Designing a minibinder against a Streptomyces DUF732 protein

An arginine on one of the target's helices marks this site, with more arginines and an aspartate nearby and a loop carrying two consecutive glycines. The target is a DUF732 domain-containing protein from Streptomyces, possibly just one domain of it, and the binder is a helical protein of 93 residues. All structures here are computer models, and every effect on binding is predicted from them rather than measured.

Target sequence: PKPSAAAPVKPATGNGIPSPDAGQQATLVRALRAVEPALVTKEDRAVSRARDVCTDIKGGKDAATVQRNARSRFEGGTVPSLTDDQAANIVTAVRSSFCG

Starting binder: NRMALRMAKMAVRIFKRLAKRVEKSSDPAAGLKVLNALFDAVEDLFNFLKDIFPELADKVDKLMPRVKKKDRKVRKKLIEKLKAAGLSPNLNN

Predicted starting complex, target first:
């Protein structure tokens, strides 16, 4: 068998972009609520936005781009304009709950 | 997936047109509720299209900022109308 150590982007799960399970979702929601309660008014929407952020992370985008995209992805509608600090905390919440 | 991208672009155009009508509403509280529903419908559509056609995600993601920009402008105006009428914005979704 040939070694396949040249592929550094293998997630532990069986899909390309992880979906949080119920416990991971609860962790994500708690962390996002601490940043801004409006982020989690609709939990399924928060999960969709978080998965988009995870796509950026797993896609190898640099940290500044990931943070800027996290702000853009979570802003809008009833969510007010977000600060750079809030965006950084959103990225941390996504990484710590289900994305790594 | 050509049809899916066309649907997304049409949704942006429809959102902008309807949001402009909502901006002119004589009842800004009702207008905010309608705006919220319109915004949610567009985001739900975009999420659905990205789930079905993941290869379109980048193109769809480039369209969503257009929706958010118009939403922000209209929402600000509706909130200003509420404040001018002596009413607190009622934004509980």
């Amino acid at each position: 068998p040939k070694p396949s150590a040249a592929a550094p982007v293998k997630p532990a799960t069986g899909n390309g972009i992880p979906s949080p399970d119920a416990g991971q979702q609860a962790t994500l929601v708690r962390a996002l609520r601490a940043v801004e309660p409006a982020l989690v008014t609709k939990e399924d929407r928060a999960v969709s936005r978080a998965r988009d952020v995870c796509t950026d992370i797993k896609g190898g985008k640099d940290a500044a781009t990931v943070q800027r995209n996290a702000r853009s992805r979570f802003e809008g509608g009833t969510v007010p304009s977000l600060t750079d600090d809030q965006a950084a905390n959103i990225v941390t919440a996504v990484r710590s709950s289900f994305c790594g | 997936n050509r049809m899916a991208l066309r649907m997304a672009k049409m949704a942006v155009r429809i959102f902008k047109r309807l949001a402009k009508r909502v901006e002119k509403s004589s009842d800004p509280a009702a207008g905010l509720k309608v705006l919220n529903a319109l915004f949610d419908a567009v985001e739900d559509l975009f999420n659905f299209l990205k789930d079905i056609f993941p290869e379109l995600a980048d193109k769809v993601d480039k369209l969503m900022p257009r929706v958010k920009k118009k939403d922000r402008k209209v929402r600000k105006k509706l909130i200003e109308k509420l404040k001018a009428a002596g009413l607190s914005p009622n934004l509980n979704n």

In the starting model, the binder's second helix sets Asp40, Glu43 and Asp44 against target Arg45, while its third helix reaches the loop holding target Gly76 and Gly77. Every substitution is in the binder. Each variant is built on, and compared with, the best design so far, called the template.

Q: Will the target be bound less tightly after Asp40 to Asn and Lys50 to Leu?

A: Yes, far less tightly, by prediction. Both sit on the second helix, where Asp40 forms salt bridges with target Lys42 and Arg45, and Lys50 with target Asp52. Neutral side chains cannot make these charge pairs, which may be why the variant finds no reliable pose.

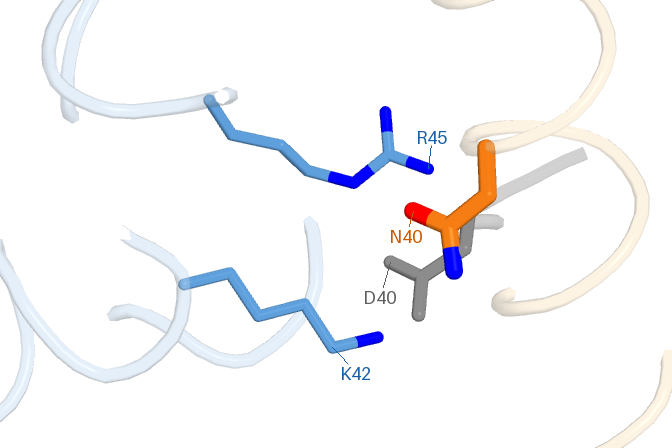
Asp40 to Asn near target Lys42 and Arg45, with the old side chain gray, the new one orange and target residues blue. Only one of the repeated predictions is pictured each time, with dashes for its possible hydrogen bonds; the text goes by what most predictions agree on, which may be fewer bonds.

Q: Is the variant with Phe39 to Tyr and Asn93 to Ala predicted to bind more strongly?

A: No, it appears comparable. Tyrosine keeps a ring against target Gly76 and Gly77, whose lack of side chains leaves backbone accessible. The terminal Asn93 only grazes target Thr41 and Thr78, so alanine gives up little. The template stays.

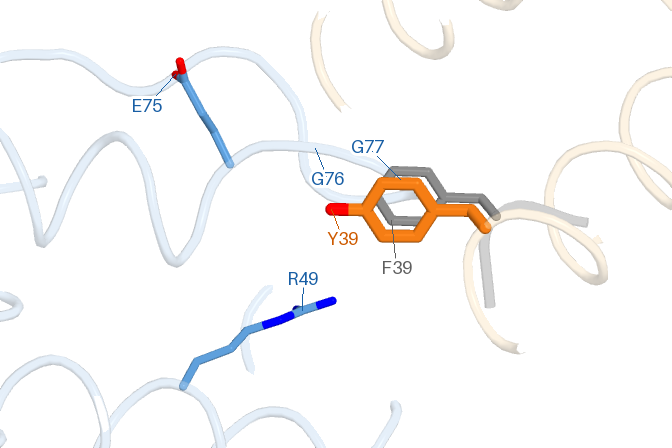
Phe39 to Tyr beside target Arg49, Glu75, Gly76 and Gly77.

Q: What do Asn36 to Ser, Phe39 to Gln and Asp40 to Gln do to target engagement?

A: They probably weaken it, and no dependable pose emerges. Asn36 merely brushes target Thr78, so losing the ring on the glycines or the charge at position 40 is a likelier cause.

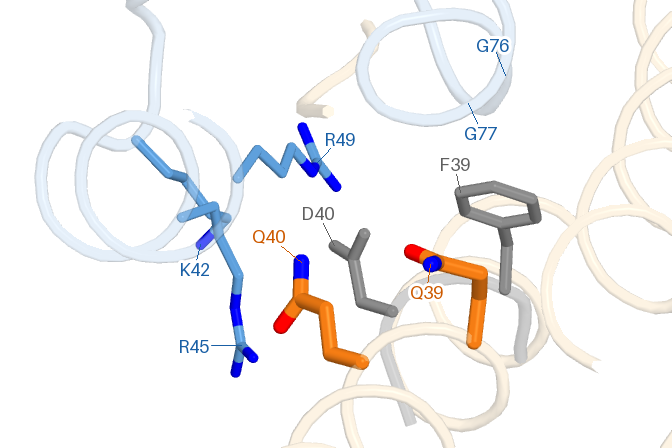
Asp40 to Gln and Phe39 to Gln near target Lys42, Arg45, Arg49, Gly76 and Gly77.

Q: Does the variant with Asp40 to Ser, Asp61 to Ser and Arg75 to Ser retain, exceed or fall short of the template's binding?

A: It is predicted to fall far short, with no clear placement on the target. Besides Asp40's salt bridges, it removes third-helix side chains: Asp61 pairs with target Arg73, and Arg75 hydrogen-bonds to the backbone of target Gly77. Short, neutral serine is a poor substitute for such contacts.

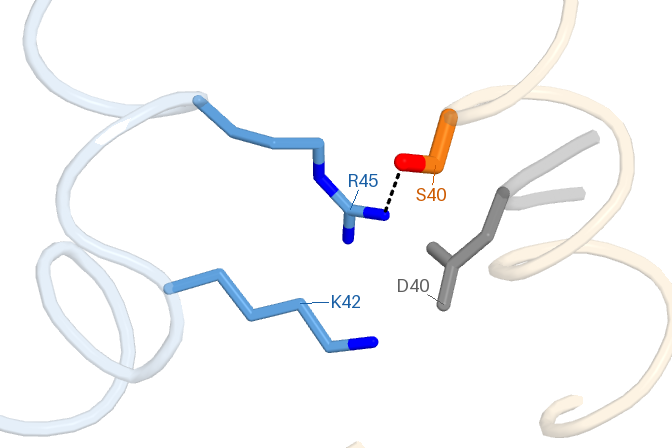
Asp40 to Ser near target Lys42 and Arg45.

Q: Plainly, do Phe39 to Tyr, Lys68 to Val and Asp71 to Glu help or harm binding?

A: They are predicted to harm it greatly, leaving the pose uncertain. Tyr39 was tolerated earlier, so suspicion falls on the third helix. Lys68 hydrogen-bonds to the backbone of target Ser72, Arg73 and Glu75, which valine's side chain cannot do. Longer Glu71 may also miss Asp71's bond to target Gly77.

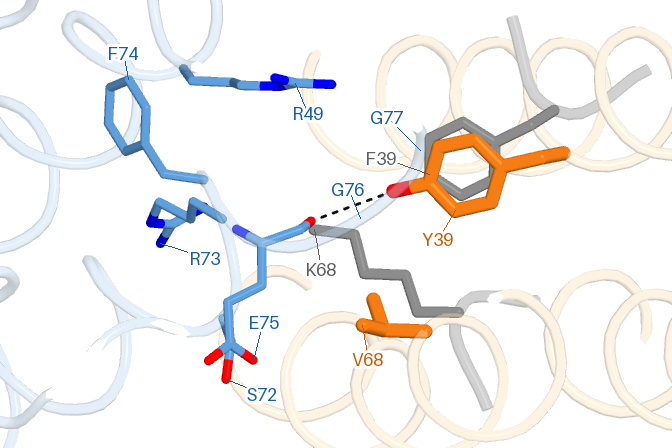
Lys68 to Val and Phe39 to Tyr near target Arg49 and the stretch from Ser72 to Gly77.

Q: Is this a worse binder after Glu43 to Lys and Arg72 to Leu?

A: Yes, it is expected to bind far worse, and it cannot be placed with confidence. Glu43, on the second helix, bridges target Arg45 and Arg49, both of which should repel lysine. Arg72 only skims target Ser81, making the charge reversal the stronger suspect.

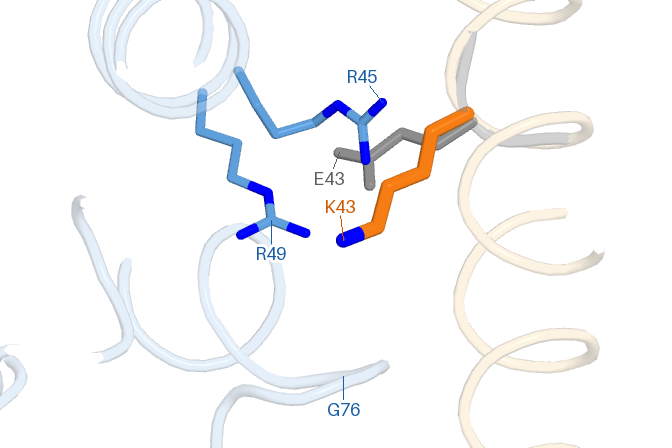
Glu43 to Lys, overlaid on the template's pose, near target Arg45, Arg49 and Gly76.

Q: Will the target be bound less tightly after Asp51 to Glu and Pro65 to Gln?

A: No, the prediction is tighter binding. Neither original residue has a lasting target contact. Glu51, one carbon longer, now reaches a salt bridge with target Arg51, while Gln65 brushes target Ser72. Replacing proline may also steady the third helix. Either could contribute, and both enter the template.

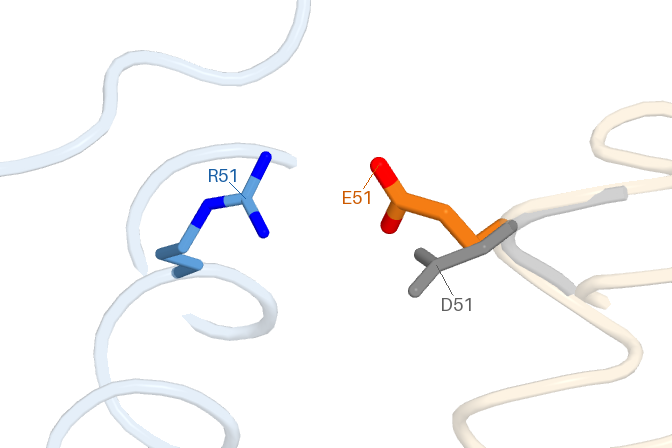
Asp51 to Glu beside target Arg51, with the earlier binder overlaid on the variant's pose.

Q: Is the variant with Asp44 to Asn and Lys68 to Arg predicted to bind more strongly?

A: No, it appears to bind much more weakly. At position 44, a salt bridge with target Arg45 becomes a hydrogen bond. Arg68 keeps the backbone bond to target Arg73 but loses those to Ser72 and Glu75. Its broad, flat tip may fit poorly where lysine's compact amine sits.

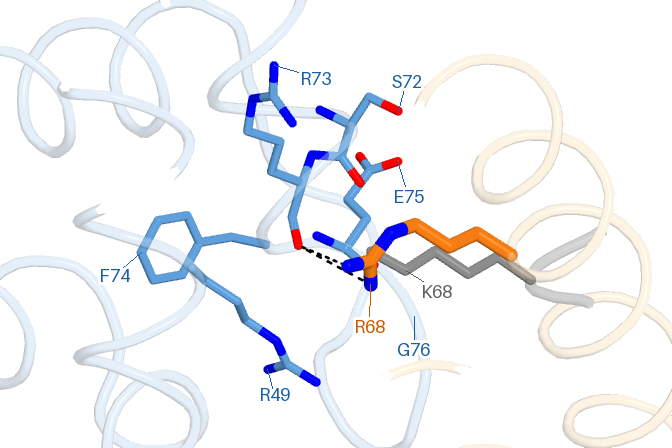
Lys68 to Arg near target Arg49 and Ser72 through Gly76.

Q: What follows for target engagement from Glu43 to Gln, Asp61 to Ser and Arg75 to Phe?

A: Probably much weaker engagement, without a trustworthy pose. The first two remove acids paired with target Arg45, Arg49 and Arg73, and phenylalanine cannot donate Arg75's hydrogen bond to target Gly77. Their separate costs are unknown.

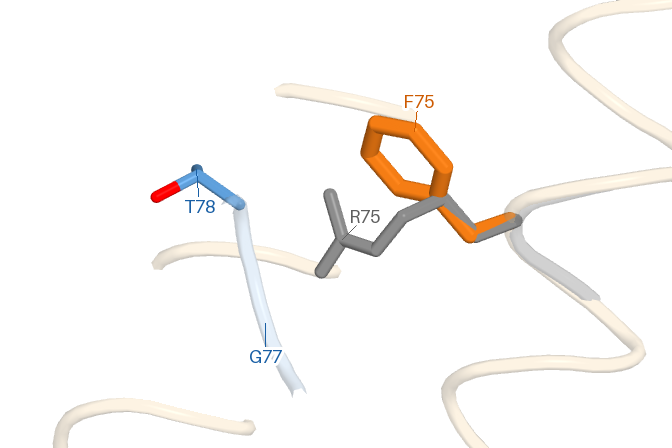
Arg75 to Phe, overlaid on the template's pose, beside target Gly77 and Thr78.

Q: Does the variant with Glu43 to Arg, Lys68 to Met and Arg75 to Phe retain, exceed or fall short of the template's binding?

A: It falls far short in the prediction, and no pose is convincing. Arg43 would confront target Arg45 and Arg49 with their own charge. Methionine has roughly lysine's length but, like phenylalanine, cannot donate hydrogen bonds to the target's backbone.

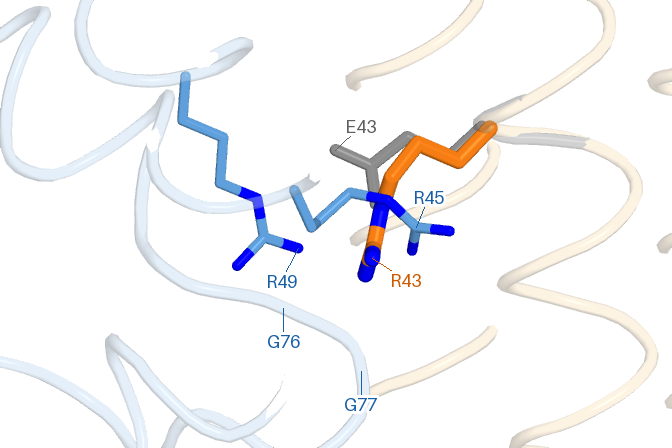
Glu43 to Arg, overlaid on the template's pose, near target Arg45, Arg49, Gly76 and Gly77.

Q: Do Phe39 to Tyr and Asp44 to Met help or harm binding?

A: They are predicted to help. Tyr39 still covers the target's glycines, while Met44 trades a salt bridge with target Arg45 for a light touch. Binder Lys68 also no longer sits close to the like charge of target Arg49. Perhaps Asp40 and Glu43 already satisfy Arg45, though the contacts do not fully explain the gain. Both substitutions are carried forward.

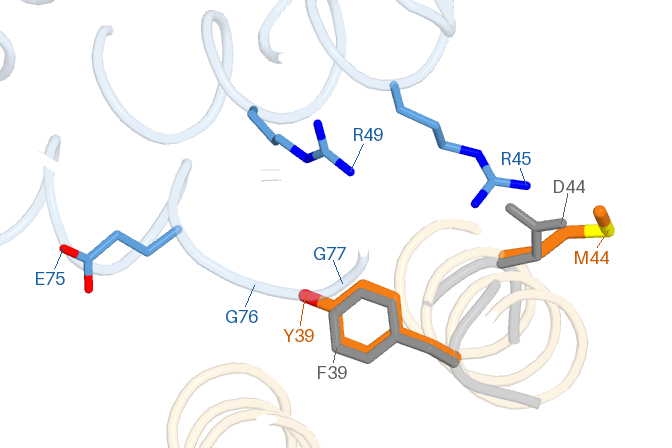
Phe39 to Tyr and Asp44 to Met near target Arg45, Arg49 and Glu75 through Gly77.

Q: Is this a worse binder after Asp61 to Val, Lys68 to Glu and Asp71 to Thr?

A: Yes, far worse in the model, and the pose shifts. Glu68 gains a salt bridge with target Arg73 but approaches acidic target Asp52 and forfeits lysine's backbone bonds. Val61 loses its pairing with Arg73, and Thr71 the bond to target Gly77. One new charge pair apparently cannot repay these losses.

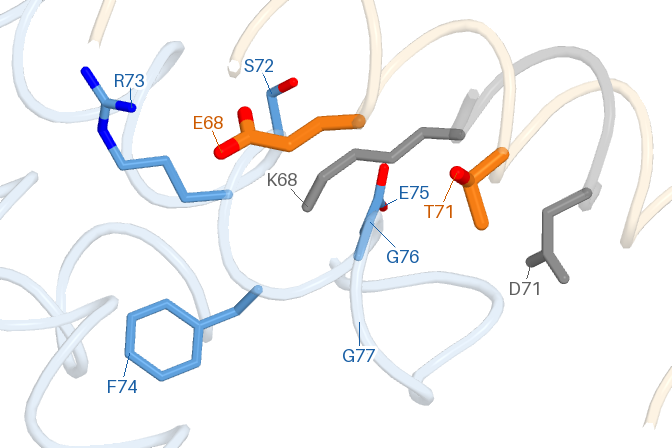
Lys68 to Glu and Asp71 to Thr along target Ser72 through Gly77.

Q: Will the target be bound less tightly after Asp40 to Trp and Glu43 to Met?

A: Yes, much less tightly, the modelling suggests, and no firm pose results. Both remaining acids paired with target Arg45 become hydrophobic, so that positive patch probably lacks a countercharge.

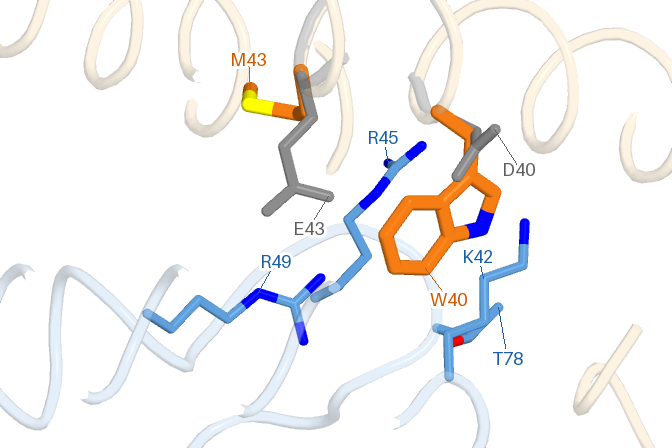
Asp40 to Trp and Glu43 to Met, overlaid on the template's pose, near target Lys42, Arg45, Arg49 and Thr78.

Q: Is the variant with Met44 to Arg, Lys50 to Glu and Asp71 to Lys predicted to bind more strongly?

A: No, it appears far weaker, with its position unresolved. Arg44 would face target Arg45 and Glu50 would face target Asp52, both repulsive pairings. Lys71 also replaces the acid bonded to target Gly77.

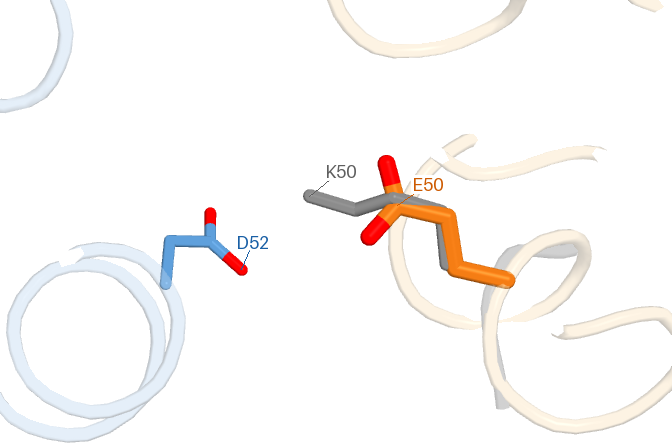
Lys50 to Glu, overlaid on the template's pose, beside target Asp52.

Q: How do Tyr39 to Glu and Glu51 to Arg affect target engagement?

A: Engagement is probably much weaker. Glu39 hardly reaches the glycines that the ring covered. Position 51 loses a hydrogen bond to target Thr13, and its salt bridge with target Arg51 becomes a meeting of like charges. Binder Lys68 also lets go of target Ser72.

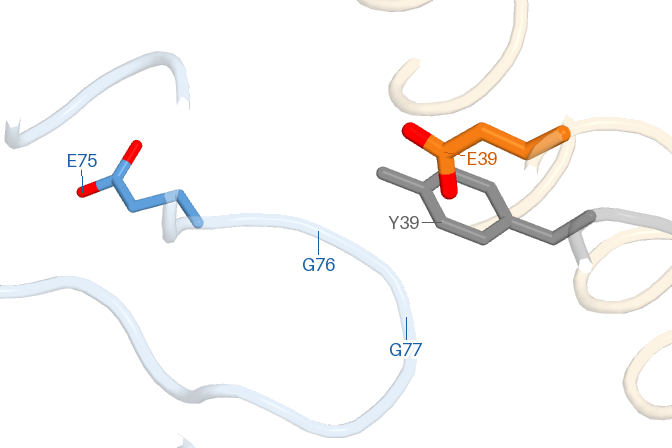
Tyr39 to Glu beside target Glu75, Gly76 and Gly77.

Q: Does the variant with Arg2 to Asn, Lys9 to Arg and Ala29 to Gln retain, exceed or fall short of the template's binding?

A: It is predicted to exceed it. These positions, on the first and second helices, make no lasting target contact before or after, so the interface offers no explanation. All three join the template.

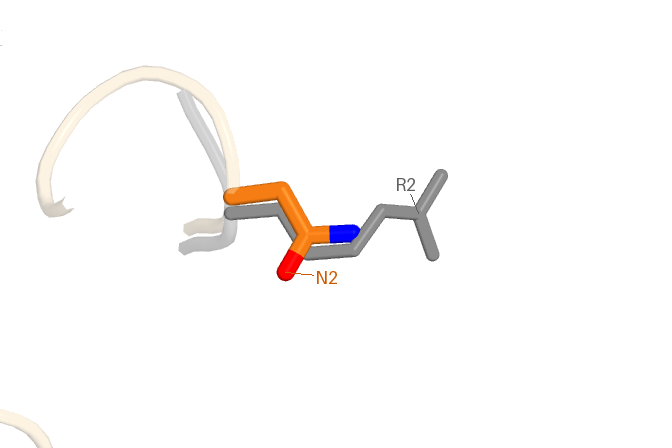
Arg2 to Asn, with no target residue near enough to draw.

Q: Do Asp40 to Arg, Glu51 to His and Lys68 to Arg help or harm binding?

A: They are expected to harm it severely, and no credible pose appears. Arg40 would oppose target Arg45, histidine lacks the negative charge that pairs with target Arg51, and Arg68 may again miss lysine's backbone bonds.

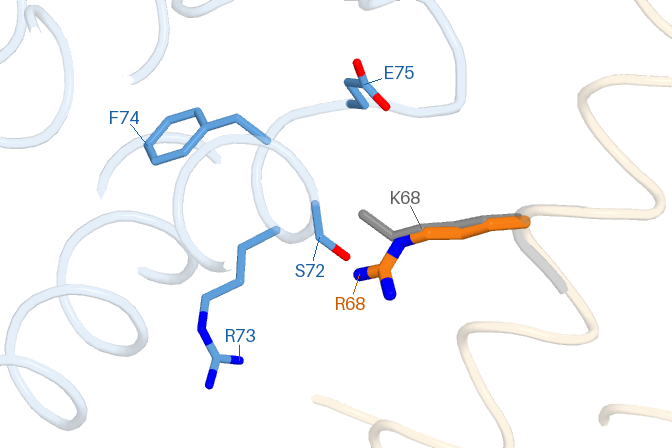
Lys68 to Arg, overlaid on the template's pose, near target Ser72 through Glu75.

Q: Is this a worse binder after Met44 to Tyr and Asn47 to Arg?

A: Yes, it is predicted to bind worse. In this template Met44 rests against target Arg45, which the stiffer tyrosine only grazes. Arg47 replaces a hydrogen bond to target Ser48 with packing and gains a salt bridge with target Asp44, but its charge sits near Arg45, perhaps offsetting that gain.

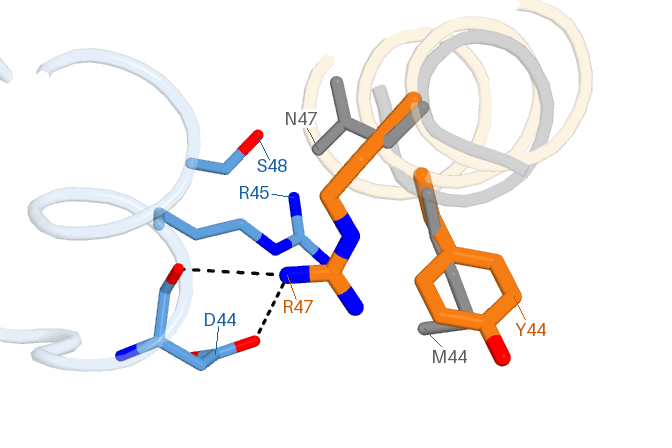
Asn47 to Arg and Met44 to Tyr near target Asp44, Arg45 and Ser48.

The best design carries Arg2 to Asn, Lys9 to Arg, Ala29 to Gln, Phe39 to Tyr, Asp44 to Met, Asp51 to Glu and Pro65 to Gln. It is predicted to bind far better than the start, with a confidently modelled interface.

Final binder: NNMALRMARMAVRIFKRLAKRVEKSSDPQAGLKVLNALYDAVEMLFNFLKEIFPELADKVDKLMQRVKKKDRKVRKKLIEKLKAAGLSPNLNN

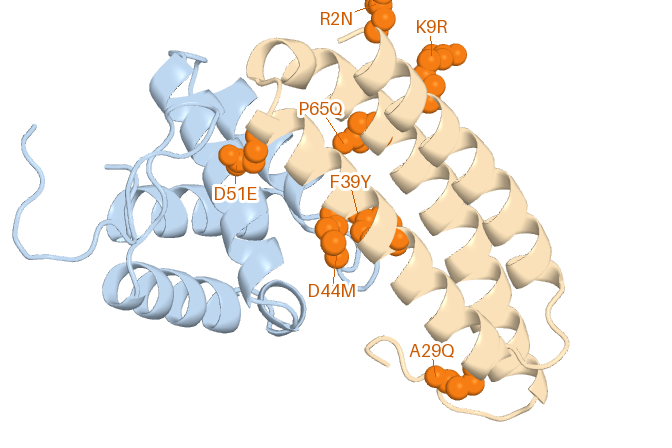
The final complex, with the target pale blue, the binder pale orange and side chains that differ from the start as orange spheres.

Because substitutions came in groups, the lessons for single positions are inferences. On the binder's second helix, the predictions favor acids at 40 and 43 for target Arg45 and Arg49, glutamate at 51 for target Arg51, and lysine at 50 for target Asp52. They also favor an aromatic ring at 39 over the glycines, flexible methionine at 44 and asparagine at 47 for target Ser48.

On the third helix, they favor Asp61 for target Arg73, Gln65 hydrogen-bonded to target Ser72, and Lys68, Asp71 and Arg75 bonded to the target's backbone between Ser72 and Gly77. They disfavor neutralizing the acids at 40 and 43, adding positive charge opposite the target's arginines, and replacing Lys68, even with arginine.